Student: The target is a plastocyanin-like domain-containing protein from sordariomyceta.

Target sequence: MYASKVFTLLAAAVASVSAFPAGTPTVGNTVGTRTYLTGVTHSVVVGRGGLHFDPENVVAEVGDVIEWHFTAANHSLAQSDFAHPCKPLADGTGFFAGFNFVTAEGQNPNVYQITVVDNSPIWYYCPQTKGNHCQVGQMVGVINQNFDSDKTLANHKLLAAGTGVSIVPPTIQGGKVGGYQRANPNPLSGF

Starting minibinder sequence: MSLREKAKKLAKKSQKIFQKVNESKEEEIDKETEKKLKELFKEIEEFKKELKKASDEELEEVIEELKNIPNVSFLLNLVEKFKKARR

Predicted structure:
């Protein structure tokens, strides 16, 4: 079954990259094909300099990729809702990257990636319970925060500070955003 | 009301509301708790405005008060950030 290629934005992206033939646009990224440019990749560094994501707030369009680069020591990612940071989504549909990114120094050779599938905010946290990264460090992040709402990253951090020990999701999974681990294709991004 | 007394009241209110939110298991918390949480967020923002105007002595009084209240490290950390920013 064909997934609808909502990424036919290749035609829309052509308007921003006028130097190439119609149908093969390139937008300042990597070599060669508009399908590789179906979305911008946003890099987030995990754990550098402390218990935080860098950046903590990402604005992304549908089809964009969020790519997490892991540093020391043992961080991960899990999806939450706004009101319950440090806990997985109650309906079990959220992503969880697993604790597969143990890093002694520099960055892990693997990254975790998700694809933005709609404009809804995506709240997430580090579920590492040793040192209770989410509650103690407020190690949380957001993609597409609604700035017209009081459901802000600042308020999410306040809620995280008021929560208990982080809950590790029971199942490693990609969730609705198709999260998966891969070899790091962008070792200089964010570094 | 002194800044110290406002901080104590805010800390106690935060403890109660966060406990109730943490006891919730559904993504949607009940309407009454949601309303109280929104009010708490507004009160914290107003408190930040008062911290900006506070003297160093007032900030130390707030820090001393909050140290005696369990489980309010987020609010203590907030006040210490304002003090650190002044050097």
């Amino acid at each position: 079954m064909y997934a609808s290629k909502v990424f036919t934005l290749l035609a829309a992206a052509v308007a921003s990259v006028s130097a190439f033939p119609a149908g093969t646009p390139t937008v300042g990224n990597t070599v060669g094909t508009r399908t590789y440019l179906t979305g911008v990749t946003h890099s987030v560094v995990v754990g550098r300099g402390g218990l935080h994501f860098d950046p903590e707030n990402v604005v992304a369009e549908v089809g964009d990729v969020i790519e997490w680069h892991f540093t020391a020591a043992n961080h991960s990612l899990a999806q939450s809702d706004f009101a319950h940071p440090c806990k997985p989504l109650a309906d079990g549909t959220g992503f969880f990257a697993g604790f597969n990114f143990v890093t002694a120094e520099g960055q892990n050779p693997n990254v975790y990636q998700i694809t933005v599938v709609d404009n809804s905010p995506i709240w997430y946290y580090c579920p590492q319970t040793k040192g209770n990264h989410c509650q103690v460090g407020q190690m949380v992040g957001v993609i597409n925060q609604n700035f017209d709402s009081d459901k802000t990253l600042a308020n999410h951090k306040l809620l995280a500070a008021g929560t208990g020990v982080s809950i590790v999701p029971p199942t490693i999974q990609g969730g609705k955003v198709g999260g998966y681990q891969r070899a790091n294709p962008n070792p200089l991004s964010g570094f | 009301m002194s800044l110290r007394e406002k901080a104590k009241k805010l800390a106690k209110k935060s403890q109660k509301i966060f406990q109730k939110v943490n006891e919730s298991k559904e993504e949607e918390i009940d309407k009454e708790t949601e309303k109280k949480l929104k009010e708490l967020f507004k009160e914290i923002e107003e408190f930040k405005k008062e911290l900006k105007k506070a003297s160093d002595e007032e900030l130390e009084e707030v820090i001393e008060e909050l140290k005696n209240i369990p489980n309010v490290s987020f609010l203590l950390n907030l006040v210490e950030k304002f003090k650190k920013a002044r050097r």

Tutor: Every structure and effect on binding here is a computational prediction, not a measurement.

Student: Is any binding penalty predicted from F41→I?

Tutor: Yes, a penalty is predicted. In the binder's second helix, F41 rests against target F82, N155, L158 and L159, whereas the mutant cannot be placed reliably. Isoleucine is hydrophobic too, so the ring's size and shape probably matter. The starting design remains the baseline.

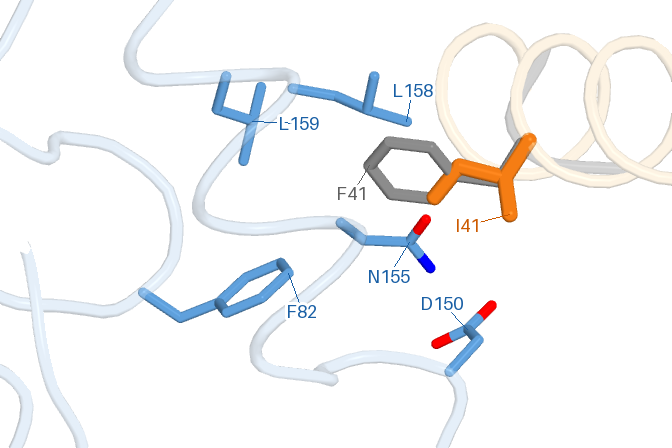
F41→I near target F82, N155, L158 and L159, with the old side chain gray, the new one orange and target residues blue. Each close-up shows one of several predicted models, with close polar atoms joined by dashes; the text goes by what most predictions agree on, which may be fewer bonds.

Student: Would F18→A make this a weaker binder in the model?

Tutor: Yes, a far weaker one is predicted. F18, in the binder's first helix, covers L158, L159 and G162 on a target helix. With alanine, no dependable binding position emerges, presumably because a methyl group covers too little of that nonpolar surface.

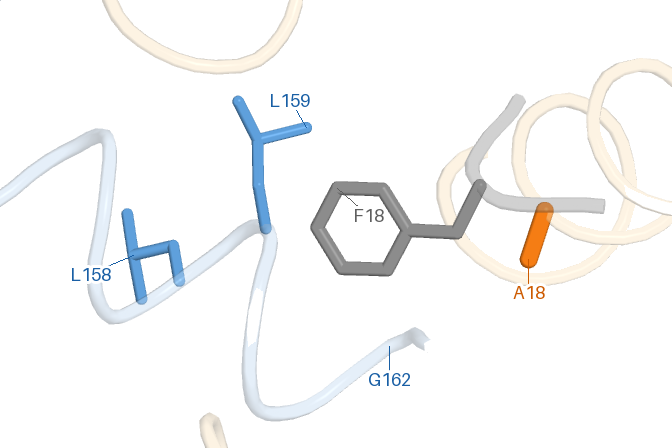
F18→A overlaid on the earlier pose, beside target L158, L159 and G162.

Student: Does S24→N sacrifice predicted binding strength?

Tutor: No, predicted strength is preserved. The binder's loop serine grazes target H84, while asparagine makes a backbone hydrogen bond to it. Binder V21 gains contact with target A83, but binder N22 loses its links to target K87 and T163. These changes may cancel out, and S24 stays.

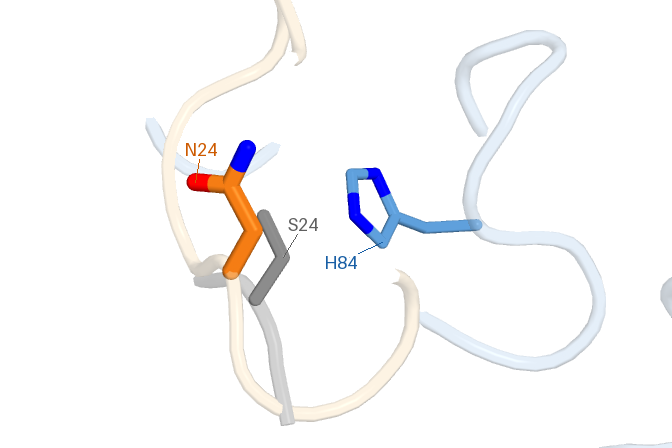
S24→N beside target H84.

Student: What does N22→H do to the modelled strength of the complex?

Tutor: It weakens the modelled complex. Binder N22, in the first helix, touches target T163 and hydrogen-bonds with K87 and the backbone of G162. The mutant's placement is uncertain; a bulkier ring may fit poorly where the small amide sits.

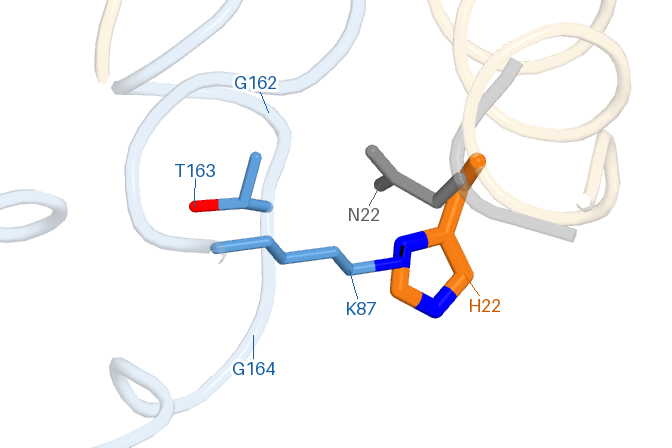
N22→H near target K87, G162, T163 and G164.

Student: Are E27→A and E28→D together expected to make the binder stickier?

Tutor: Yes, stickier by prediction, and this mutant becomes the baseline. In the binder's loop, E27 puts a negative charge beside target D81. Alanine keeps the contact without the charge, and binder V21 now meets target A83. Neither residue at binder position 28 has a steady contact. Reduced repulsion is plausible, though this mutant alone cannot separate the edits.

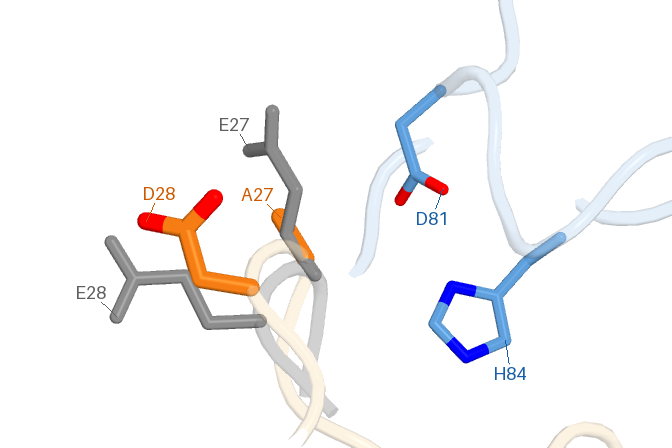
E27→A and E28→D with target D81 and H84.

Student: Any computed binding penalty from I29→L?

Tutor: None; it's a large computed bonus, and L29 joins the baseline. The binder's loop isoleucine only brushes target A83 and H84, while leucine settles against A83. Its different branching may fit better, although binder F41 loses contact with target L158.

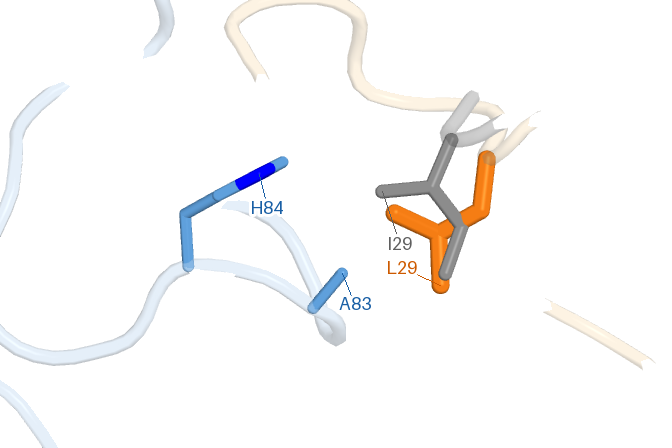
I29→L beside target A83 and H84.

Student: I wonder whether N22→W with L29→Q gives a weaker predicted binder.

Tutor: Yes, far weaker in the prediction. Tryptophan keeps the backbone bond to target K87 and lies against K87, T163 and G164, but loses the bond to G162. Glutamine trades packing on target A83 for a hydrogen bond to H84, while binder S24 loses its own bond to that histidine. Either edit could be responsible.

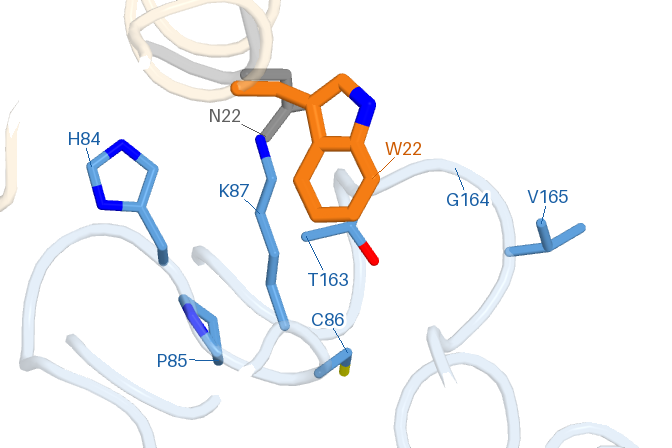
N22→W among target H84, K87, T163 and G164.

Student: Do E26→K and L37→F sacrifice modelled strength?

Tutor: Yes, much of the modelled strength is sacrificed. Binder E26, in the loop, scarcely reaches target H84, while binder L37, in the second helix, contacts target L159. The mutant has no trustworthy placement. Crowding by the larger ring is possible, but the charge reversal may also contribute.

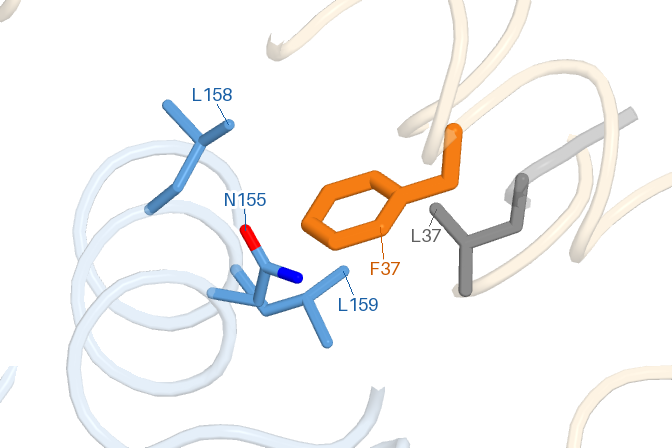
L37→F near target N155, L158 and L159.

Student: What do L37→A and F41→V do to the complex's predicted strength?

Tutor: They are predicted to weaken it greatly. Both original residues touch target L159, and the phenylalanine also reaches target F82, D150 and N155. With both shortened, the binder finds no convincing position, probably because too much hydrophobic packing disappears.

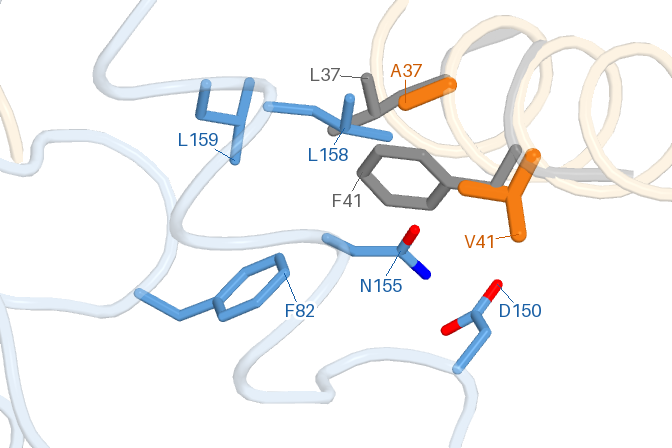
L37→A and F41→V overlaid on the earlier pose, near target F82, N155 and L159.

Student: Does D28→E make the modelled binder stickier?

Tutor: No, it is modelled as about equally sticky, so D28 stays. Aspartate has no lasting contact, and glutamate just skims target K151. Since this reversal matters little, E27→A probably accounts for the earlier paired gain.

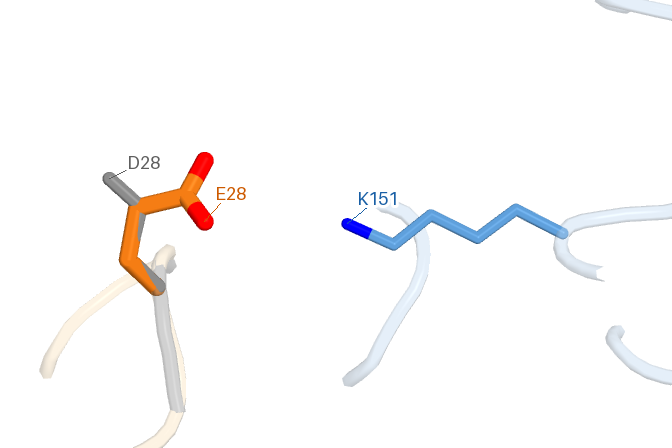
D28→E beside target K151.

Student: Any predicted penalty from K31→P?

Tutor: None is predicted, and no bonus either. Neither residue steadily touches the target from this spot in the binder's second helix, though binder N22 loses contact with target T163. Proline often disrupts helices but seems tolerated here. The baseline keeps K31.

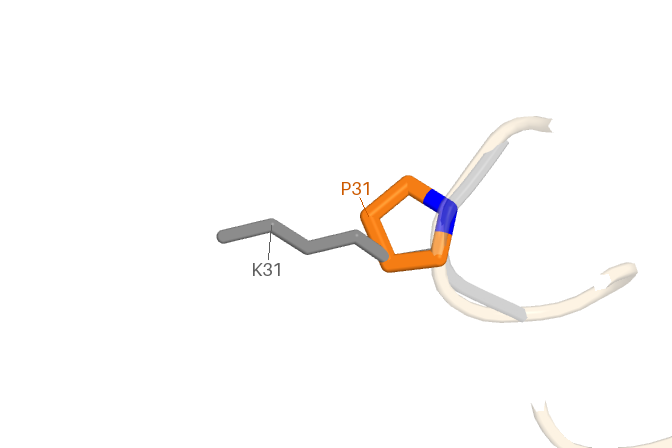
K31→P, with no target residue close enough to be drawn.

Student: Should we expect a weaker binder from F18→V?

Tutor: Yes, a much weaker one is expected. Valine still touches target L159 and G162 but misses L158, and binder F41 loses target L159. As with alanine, a smaller side chain seems unable to replace the ring.

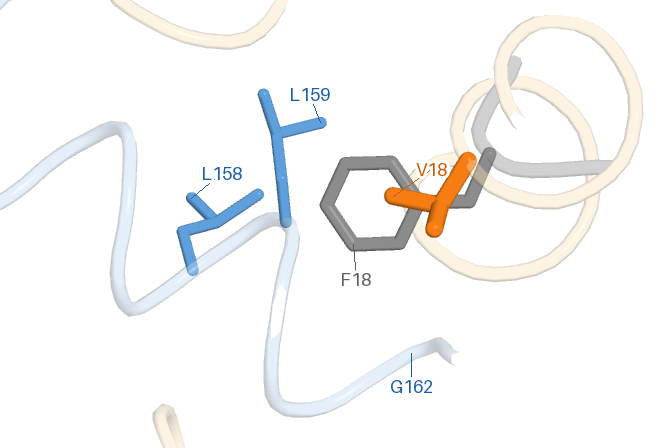
F18→V beside target L158, L159 and G162.

Student: Does K25→T sacrifice computed binding strength?

Tutor: No, computed strength improves, and T25 enters the baseline. In the binder's loop, lysine lightly touches target H84 and A90; threonine does likewise and also grazes D81. Binder F18 gains target T163, and binder F74, in the fourth helix, exchanges target L158 for G162. Binder N22 loses its bonds to target K87 and G162. These contacts do not clearly explain the gain.

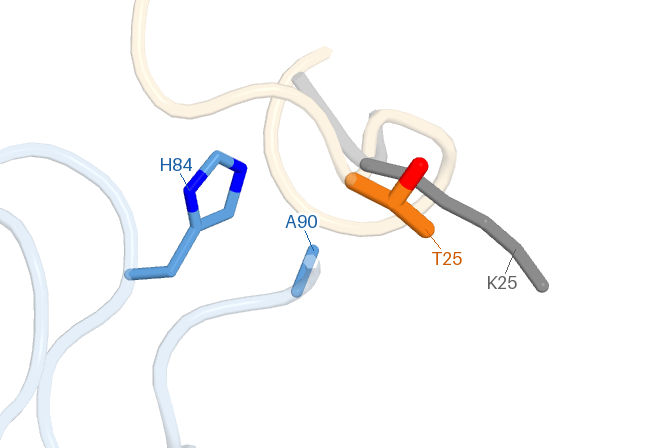
K25→T near target H84 and A90.

Student: What do L29→K and E34→D do to the strength of the modelled complex?

Tutor: They weaken it sharply in the model. At binder position 34, in the second helix, either acid forms a salt bridge with target K151. The new lysine loses leucine's contact with target A83, while binder S24 and A27 lose their links to target H84 and D81, respectively. That suggests a disturbed loop, though neither edit is isolated.

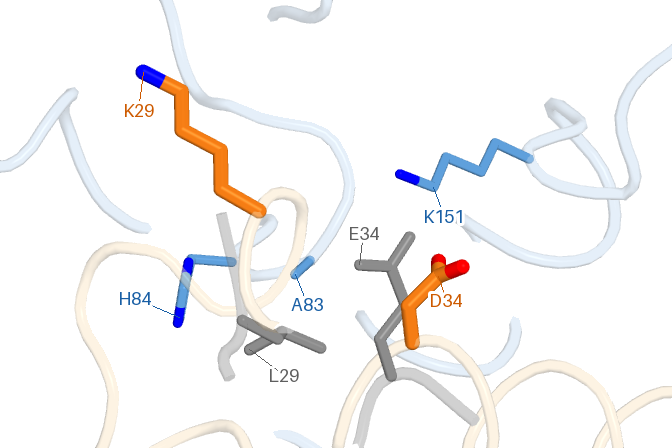
L29→K and E34→D with target A83, H84 and K151.

Student: Is F41→L predicted to make the binder stickier?

Tutor: No, it is predicted to be far less sticky. Leucine contacts target A154 and L158 in place of F82, N155 and L159, and the binder shifts. Despite some new contacts, binder F18 loses target L159 and T163, and binder S24 loses its bond to target H84. Together with isoleucine's result, this suggests the ring helps seat the binder.

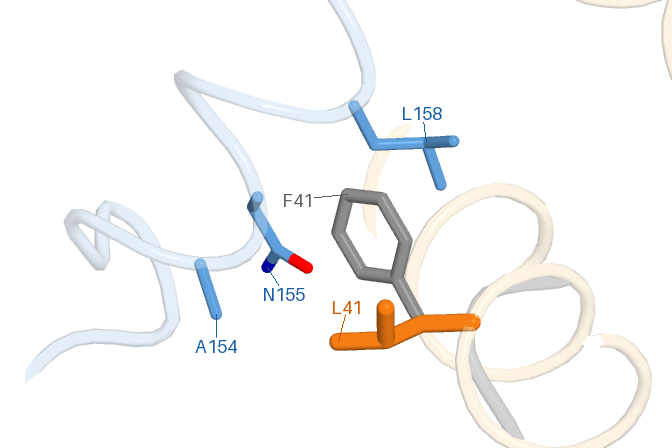
F41→L near target A154, N155 and L158, with the old binder laid onto the new pose.

Student: Any expected binding penalty from V21→N?

Tutor: Yes, a large penalty is expected. Binder V21, in the first helix, makes a backbone hydrogen bond to target H84; asparagine bonds to the backbone of target A83 instead. The binder shifts and gains hydrogen bonds through its N22 and E26, but its F18 and S24 lose the same contacts as in the previous mutant. A polar side chain may favor a poorer seating.

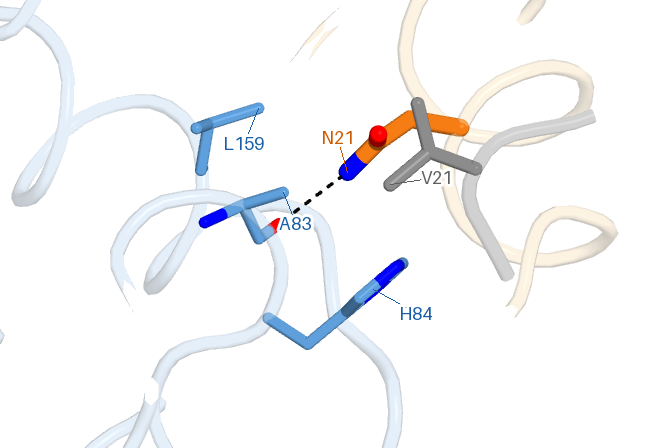
V21→N near target A83, H84 and L159.

Student: Would F18→Y make a weaker binder in the predictions?

Tutor: Yes, a weaker binder is predicted. Tyrosine keeps target L159 and G162 and hydrogen-bonds to the backbone of L158, but loses T163. Binder N22 also loses target T163, and binder F74 loses target G162. Accommodating the hydroxyl may cost more than its bond returns.

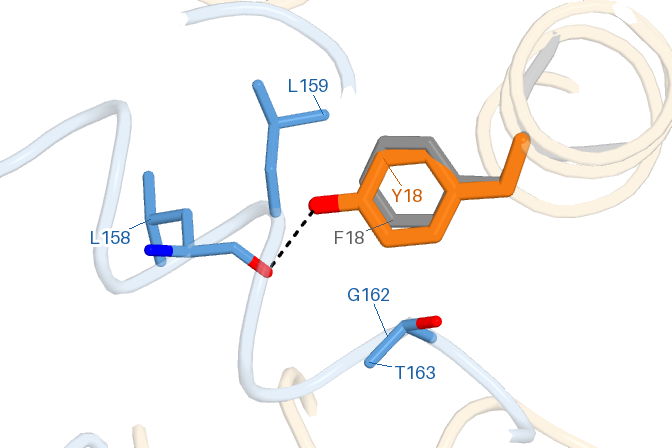
F18→Y beside target L158, L159, G162 and T163.

Student: Which design is best overall?

Tutor: The one carrying K25→T, E27→A, E28→D and I29→L, all in the binder's loop. It is predicted to bind far better than the start, with a confidently modelled interface.

Final sequence: MSLREKAKKLAKKSQKIFQKVNESTEADLDKETEKKLKELFKEIEEFKKELKKASDEELEEVIEELKNIPNVSFLLNLVEKFKKARR

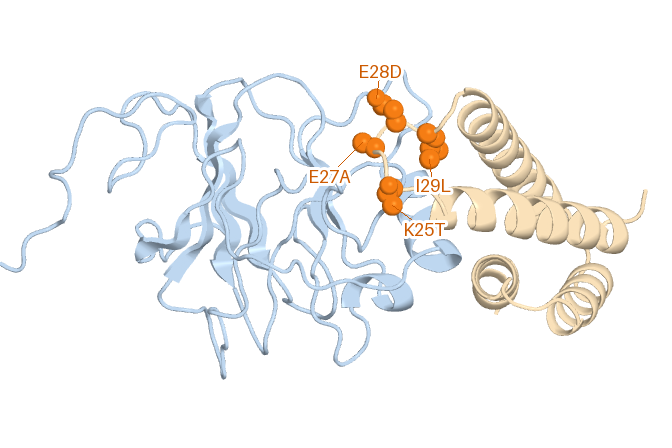
The final complex, with the target pale blue, the binder pale orange and side chains that differ from the start as orange spheres.

Student: What does this target want from a binder?

Tutor: The predictions favor hydrophobic cover around target L158 and L159, with phenylalanine at binder positions 18 and 41, and binder L37, I44 and F74 packing alongside. Facing the target loop from D81 to H84, they favor a binder with valine at 21, threonine at 25, small uncharged alanine at 27 and leucine at 29. Polar contacts complete the interface: binder N22 with target T163, binder S24 with target H84, and binder E34 with target K151.

On the binder, the predictions argue against shrinking F18 or F41, adding a hydroxyl at 18, or placing asparagine at 21 or a ring at 22. With less certainty, because the edits come in pairs, they also disfavor an acid at 27, a polar or charged residue at 29, and resizing L37.